Our target is an ABM domain-containing protein: MNLRVGRRTGFMIPNPADTKNPSKTRGENMFARVTTLPFLVEKYDEGVRIFKESVVPAAKAQKGFRAAFLLGNRKDGRGLALTFWDDEASAVANEENLYYQEQLIKFLPNFTSDPIREGFEVVVEAR

Our starting binder is a nanobody, numbered sequentially along its chain: QVQLQESGGGLVQAGGSLRLSCAVSGSIENIIANGWYRQAPGKQREFVASILPSGSTFYRDSVKGRFTISRDNAKNTVYLQMNSLKPEDTAVYYCNALVTYRSPNDRFKIYWGQGTQVTVSS

Structure prediction before any mutation:
Amino acid sequence: MNLRVGRRTGFMIPNPADTKNPSKTRGENMFARVTTLPFLVEKYDEGVRIFKESVVPAAKAQKGFRAAFLLGNRKDGRGLALTFWDDEASAVANEENLYYQEQLIKFLPNFTSDPIREGFEVVVEAR
Amino acid sequence: QVQLQESGGGLVQAGGSLRLSCAVSGSIENIIANGWYRQAPGKQREFVASILPSGSTFYRDSVKGRFTISRDNAKNTVYLQMNSLKPEDTAVYYCNALVTYRSPNDRFKIYWGQGTQVTVSS
């Protein structure tokens, strides 16, 4: 019966700082919350207003908030709310404190269909 | 599936009061918000009030202090007590339920009642 234990042999890194991944120190593993906002075309501007005037200020008050974007297609009313957080725990916390529900209920009469919310780790960032 | 039935609308003089009721039935276990919305002739449907399972309540600014949303869990009924009514409150009032289903992402379903007319005469 042979059990082999993995071990590090003969490899030394003299400067630990060279092995650190800078993307893993600050802002790494941002977490995105993506929510569909399927606006009626005639209610598109009202949806944008609610996001700008209510969602954004409230989101900025939450711990871990990094950024928010509302993507929109005026031709068919499709909206996509993107919020970015320091990490998944920060995003989940705003859901657990009922903050998310408070914002979503303001949009309900403006939708053509039911919204979907998804979470994503930000794996590539470029500016 | 969730079914919603409003009642309690009618004609009332300005300054008067009405209480709307919304009987909620069906698969109520996943409701994450109950609410009241209204639509006046020629206007868009707008938010009025909402109550969460926690008991937290939210109101449109123009009705704060005059309207109160509440829920009787034993009767599965949501109420809207409307006091100090104004002609501007004239509308069809709709109750709704926001339901969540998880698989594999959060999906929401919005159920609407048929509406009840509230008319406030000056």

Every structure and outcome here is a computer prediction, with nothing measured in a lab.

## Design 1: L98K

We begin with L98K in the binder's CDR3, where leucine rests against target L104 and L108. In terms of predicted binding, this is a large step backward. The lysine variant finds no convincing placement, probably because a charge is costly to bury against those leucines. The starting design remains our incumbent, the best so far.

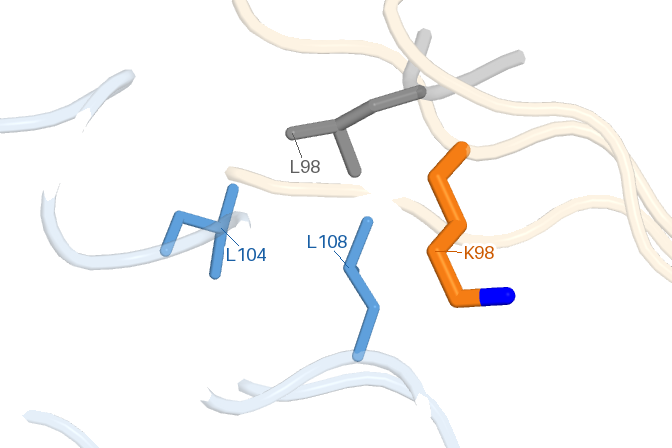
L98K beside target L104 and L108, with the old side chain gray, the new one orange and target residues blue. In every panel, a dashed line is a polar contact in that particular model; the text follows the consensus of the predictions, so the two can differ.

## Design 2: A33D and F108H

Next we pair A33D in CDR1 with F108H in CDR3. The alanine grazes target I105, while the phenylalanine sits among target Y100, L104, P115 and R117. With these mutations, the binder is expected to hold the target less firmly, so we drop them. Its placement becomes uncertain. Added polarity near hydrophobic residues may hurt, but we cannot separate the mutations.

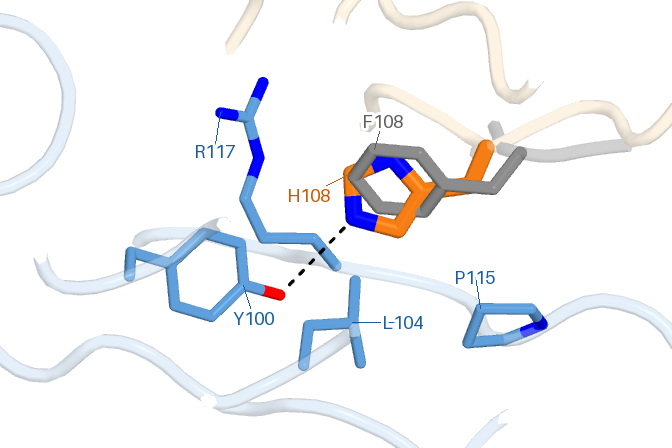
F108H with target Y100, L104, P115 and R117.

## Design 3: N96W

Binder N96, in CDR3, only brushes target L108. Introducing N96W decreases the predicted affinity, and the incumbent stays. No reliable arrangement emerges; perhaps there is too little room for tryptophan.

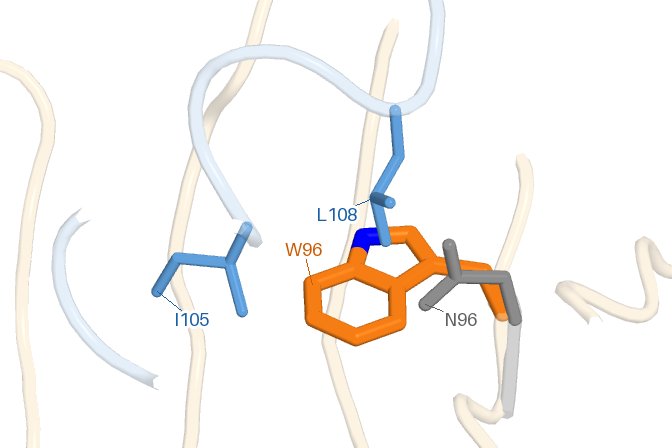
N96W, overlaid on the earlier design's pose, near target I105 and L108.

## Design 4: L98F

With L98F we return to the binder leucine that meets target L104 and L108. According to the prediction, this makes the binder far worse at holding the target, so leucine stays. The complex is too uncertain to inspect, but hydrophobicity alone seems insufficient here: shape probably matters too.

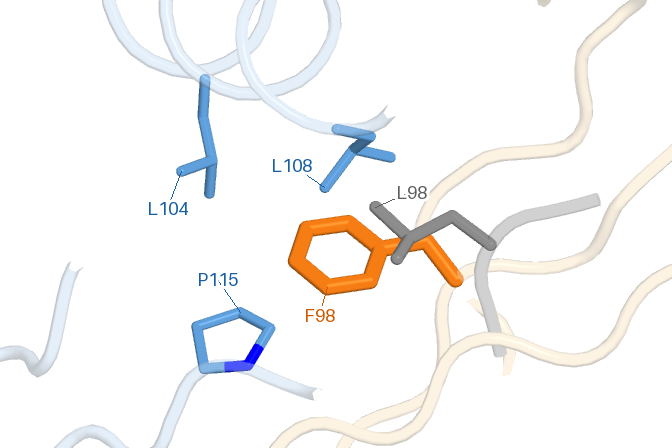
L98F with target L104, L108 and P115.

## Design 5: S54T and L98G

Now we make S54T and L98G. Binder S54, in CDR2, skims the target's own L98, while binder L98 leans on target L104 and L108. The computed outcome for binding is a steep decline, and we keep neither. There is no dependable pose. Glycine would remove the leucine's packing, a plausible cause, though S54T may contribute.

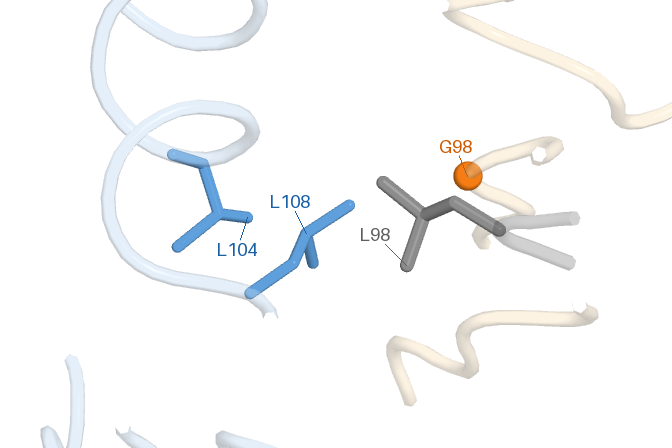
L98G with target L104 and L108.

## Design 6: L52F

Binder L52, in CDR2, lies against target L98 and Q101. With L52F, the modelled association seems to improve greatly. The ring keeps those neighbours and reaches target E102, so it probably covers this surface more fully. Binder F58 also trades target I105 for K106, and binder Y37 loses target L108. This is our new incumbent.

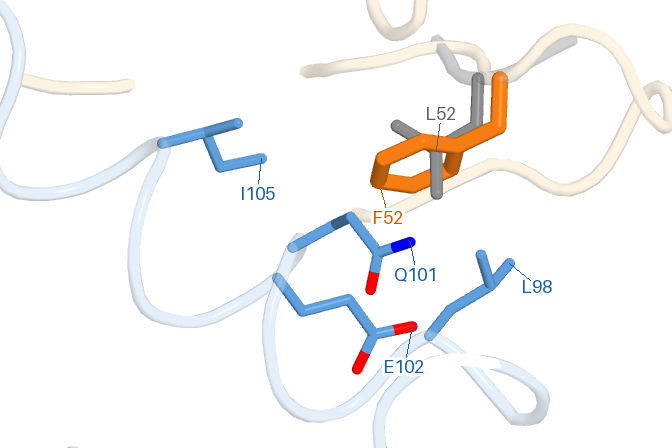
L52F with target L98, Q101, E102 and I105.

## Design 7: F52I and S54I

F52I replaces that ring over target L98, Q101 and E102, while S54I replaces the serine skimming target L98. For predicted binding, the pair is a long step back, and we discard it. The binder has no trustworthy placement. A preference for an aromatic face at 52 would fit both leucine and isoleucine faring worse, though S54I clouds the comparison.

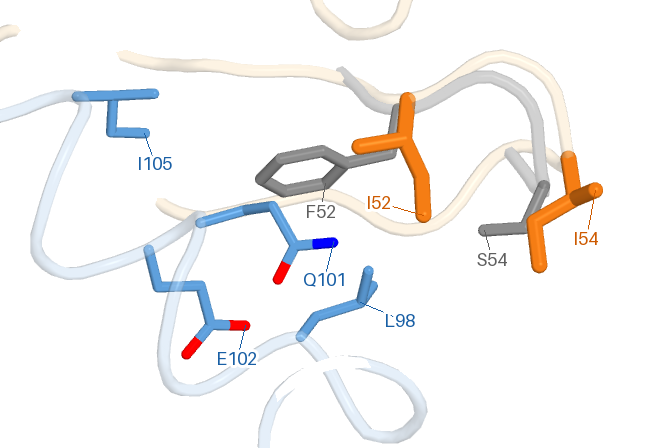
F52I and S54I, overlaid on the earlier design's pose, with target L98, Q101, E102 and I105.

## Design 8: S54N and N105V

Consider S54N with N105V. In the incumbent, S54 makes only glancing contact with target L98, as does CDR3's N105 with target R117. With this pair, the binder is predicted to hold the target more firmly. V105 settles against target I116 and E118, N54 remains peripheral, and binder Y37 regains target L108. The valine's packing is a plausible explanation, though neither mutation is tested alone. We carry both forward.

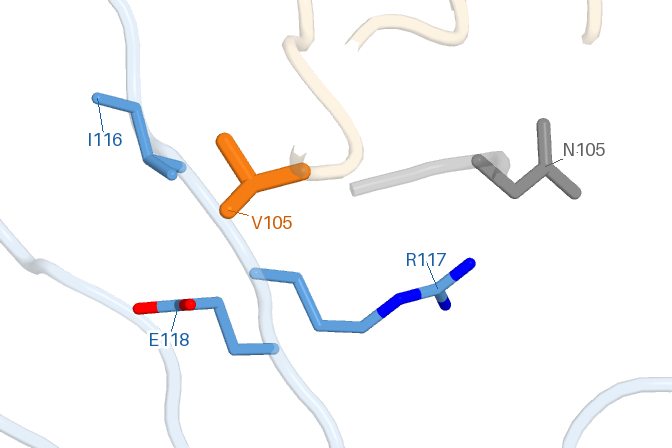
N105V, with the old binder overlaid on the new pose, beside target I116, R117 and E118.

## Design 9: F58R

Binder F58, in CDR2, contacts target E102 and K106. Introducing F58R leaves the computed affinity about unchanged. Arginine forms a salt bridge with E102 but gives up K106, so gain and loss may cancel. The incumbent keeps phenylalanine.

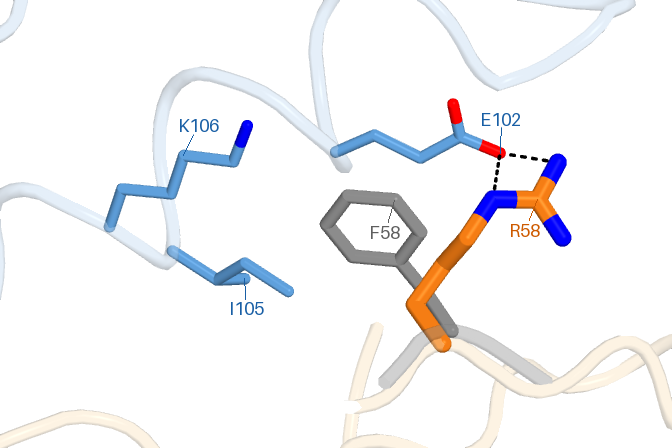
F58R with target E102, I105 and K106.

## Design 10: S50M and F108M

S50M changes a CDR2 serine at the edge of target I105, and F108M changes the ring among target Y100, L104, P115 and R117. The prediction makes this binder much worse at holding the target, so the incumbent stands. M50 presses on target I105, while M108 loses L104 and P115, its backbone hydrogen bond moving from P115 to R117. The binder shifts, and its Y37 loses a hydrogen bond to target I105. Either methionine could be unsettling the fit.

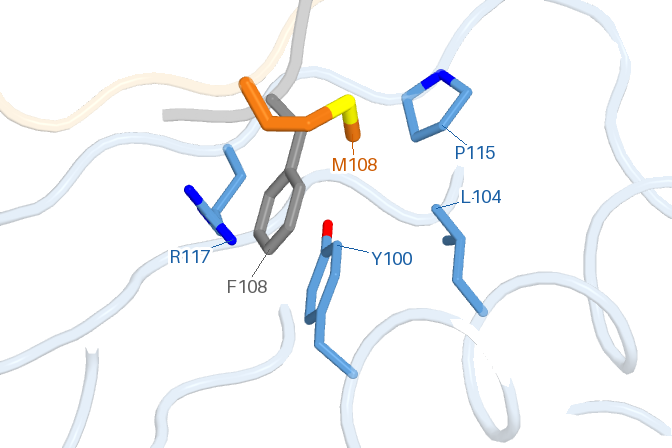
F108M, with the old binder overlaid on the new pose, among target Y100, L104, P115 and R117.

## Design 11: R107W and I110M

In CDR3 we try R107W and I110M. The arginine lies against target I116, the isoleucine against target L108 and P115. The predicted outcome is a sharp decline in binding, and neither is kept. W107 still meets I116, while M110 exchanges P115 for target F111 and gains a backbone hydrogen bond to target D114. Binder Y37 and W112 lose some packing, and binder D106 nears target E95. Looser packing and repulsion between these acids may be responsible.

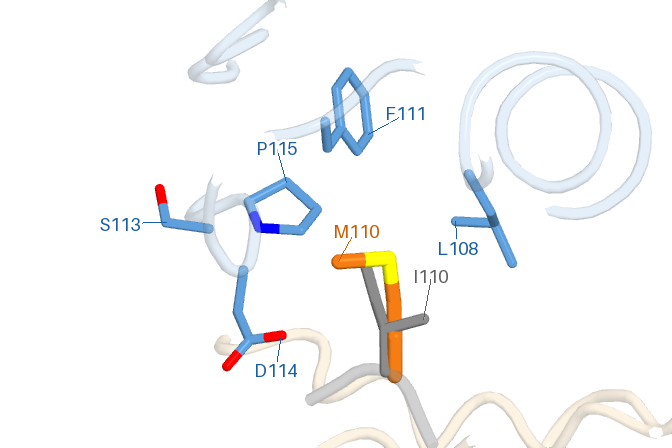
I110M with target L108, F111, S113, D114 and P115.

## Design 12: V105I

V105I lengthens the binder side chain resting on target I116 and E118. With this mutation, the modelled association seems to hold steady. Isoleucine keeps the same partners, although binder Y37 loses target L108 and binder R107 loses target I116. The extra carbon apparently adds little, and valine stays.

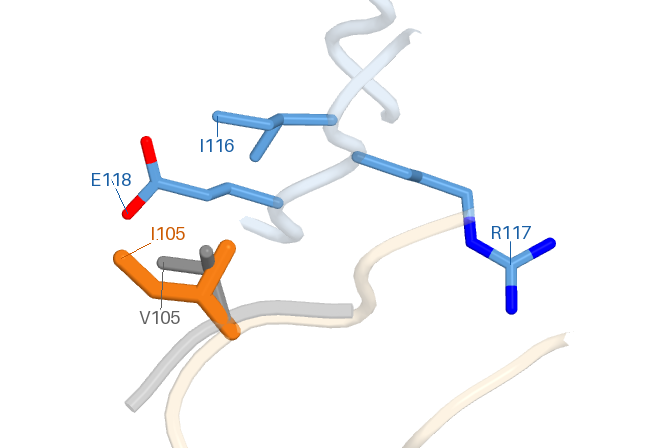
V105I with target I116, R117 and E118.

## Design 13: T100Q and S103G

T100Q and S103G alter CDR3 residues with no consistent target contact. In terms of predicted binding, the pair improves on the incumbent and replaces it. Q100 just grazes target E95 and R117, G103 has no steady partner, and some packing disappears elsewhere. The contacts do not explain this gain.

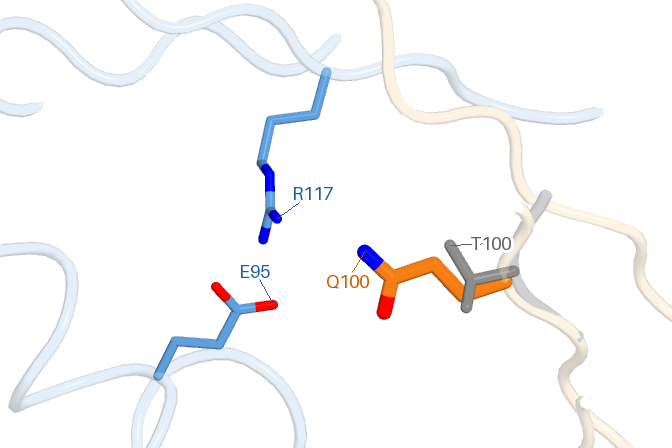
T100Q with target E95 and R117.

## Design 14: D106L and F108M

We now combine D106L with F108M. Binder D106 forms a salt bridge and a backbone hydrogen bond with target R117, beside the F108 ring on target Y100, L104 and P115. This binder is expected to hold the target far less firmly, and we set it aside. The backbone bonds survive and M108 keeps the ring's neighbours, but the salt bridge vanishes and binder V105 leaves target I116. Losing the charge may matter, as may losing the ring.

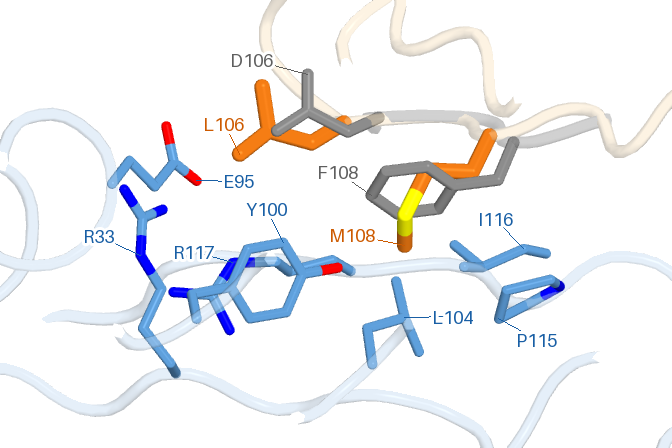
F108M and D106L with target residues including Y100, L104, P115 and R117.

## Design 15: I110L

Binder I110 nestles against target L108 and P115, and its backbone hydrogen-bonds to target D114. Introducing I110L greatly decreases the predicted affinity, so isoleucine stays. Leucine retains only L108, the pose moves, and binder R45, F47 and F58 lose contacts along the target helix. Isoleucine's branching near the backbone may set the fit, which would also agree with the methionine design.

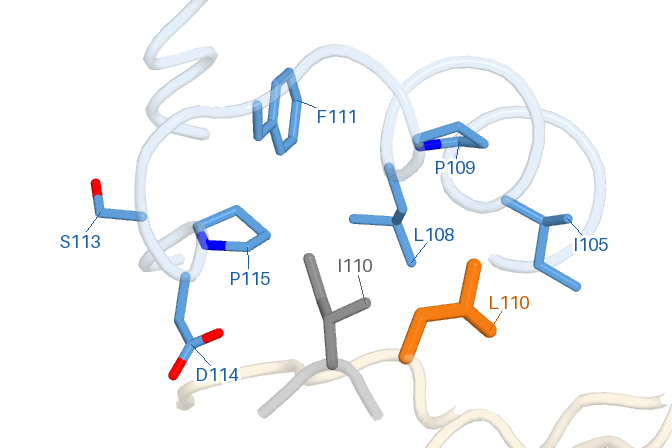
I110L with target residues including L108, P109, D114 and P115.

## Design 16: F58L and F108H

F58L replaces the ring against target E102 and K106, and F108H the ring among target Y100, L104, P115 and R117. According to the prediction, the binder is about as good as before at holding the target, and the incumbent stays. L58 keeps only E102. H108 lies against L104 and P115, hydrogen-bonding to Y100 and the P115 backbone. A polar ring thus seems tolerable here, so design 2's decline may reflect A33D or the different background.

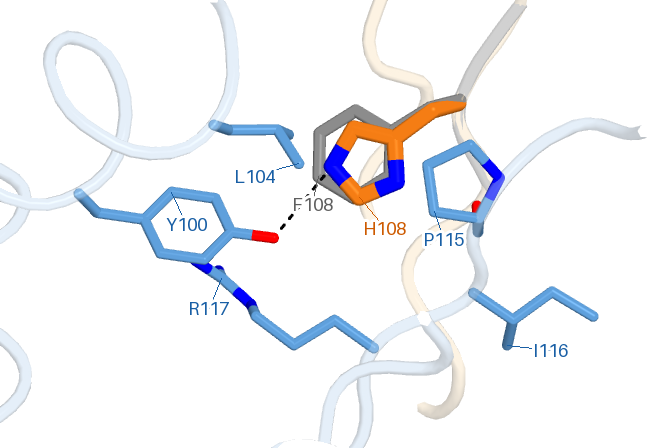
F108H with target Y100, L104, P115, I116 and R117.

## What this target asks of a binder

Our best is design 13, which carries L52F, S54N, T100Q, S103G and N105V. It has a confidently modelled interface and is predicted to bind far better than the start.

Here is its sequence: QVQLQESGGGLVQAGGSLRLSCAVSGSIENIIANGWYRQAPGKQREFVASIFPNGSTFYRDSVKGRFTISRDNAKNTVYLQMNSLKPEDTAVYYCNALVQYRGPVDRFKIYWGQGTQVTVSS

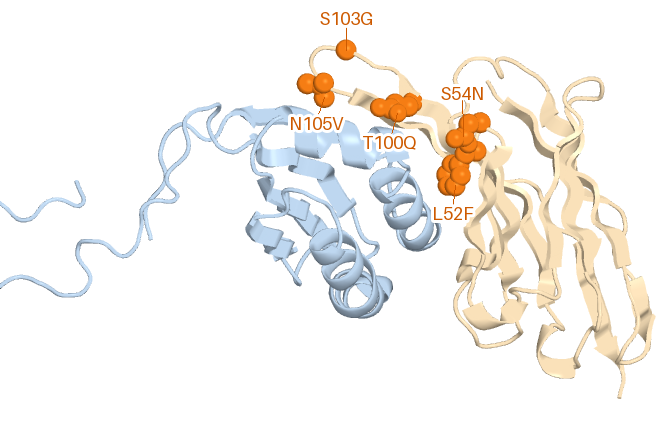
The final complex, with the target pale blue, the binder pale orange and side chains that differ from the start as orange spheres.

The predictions favor closely fitted hydrophobic side chains over target L104, I105, L108, P109 and P115. Binder L98 and I110 sit here, supported by framework Y37, R45, F47 and W112. At binder 108, a flat ring appears preferable to methionine, although every change there came with another mutation. In CDR2, phenylalanine at 52, spanning target L98, Q101 and E102, gives the clearest gain from a single mutation.

Along target D114 to E118, the favored design combines backbone hydrogen bonds with salt bridges from binder D106 to target R117 and from binder K109 to target D114. Valine or isoleucine serves at binder 105, and binder 58 also tolerates variety.

The predictions argue against charge, an aromatic ring or probably glycine at binder 98, and against tryptophan at 96. They also suggest caution in removing the charge at 106 or reshaping 110, where even isoleucine's isomer is computed to weaken binding sharply.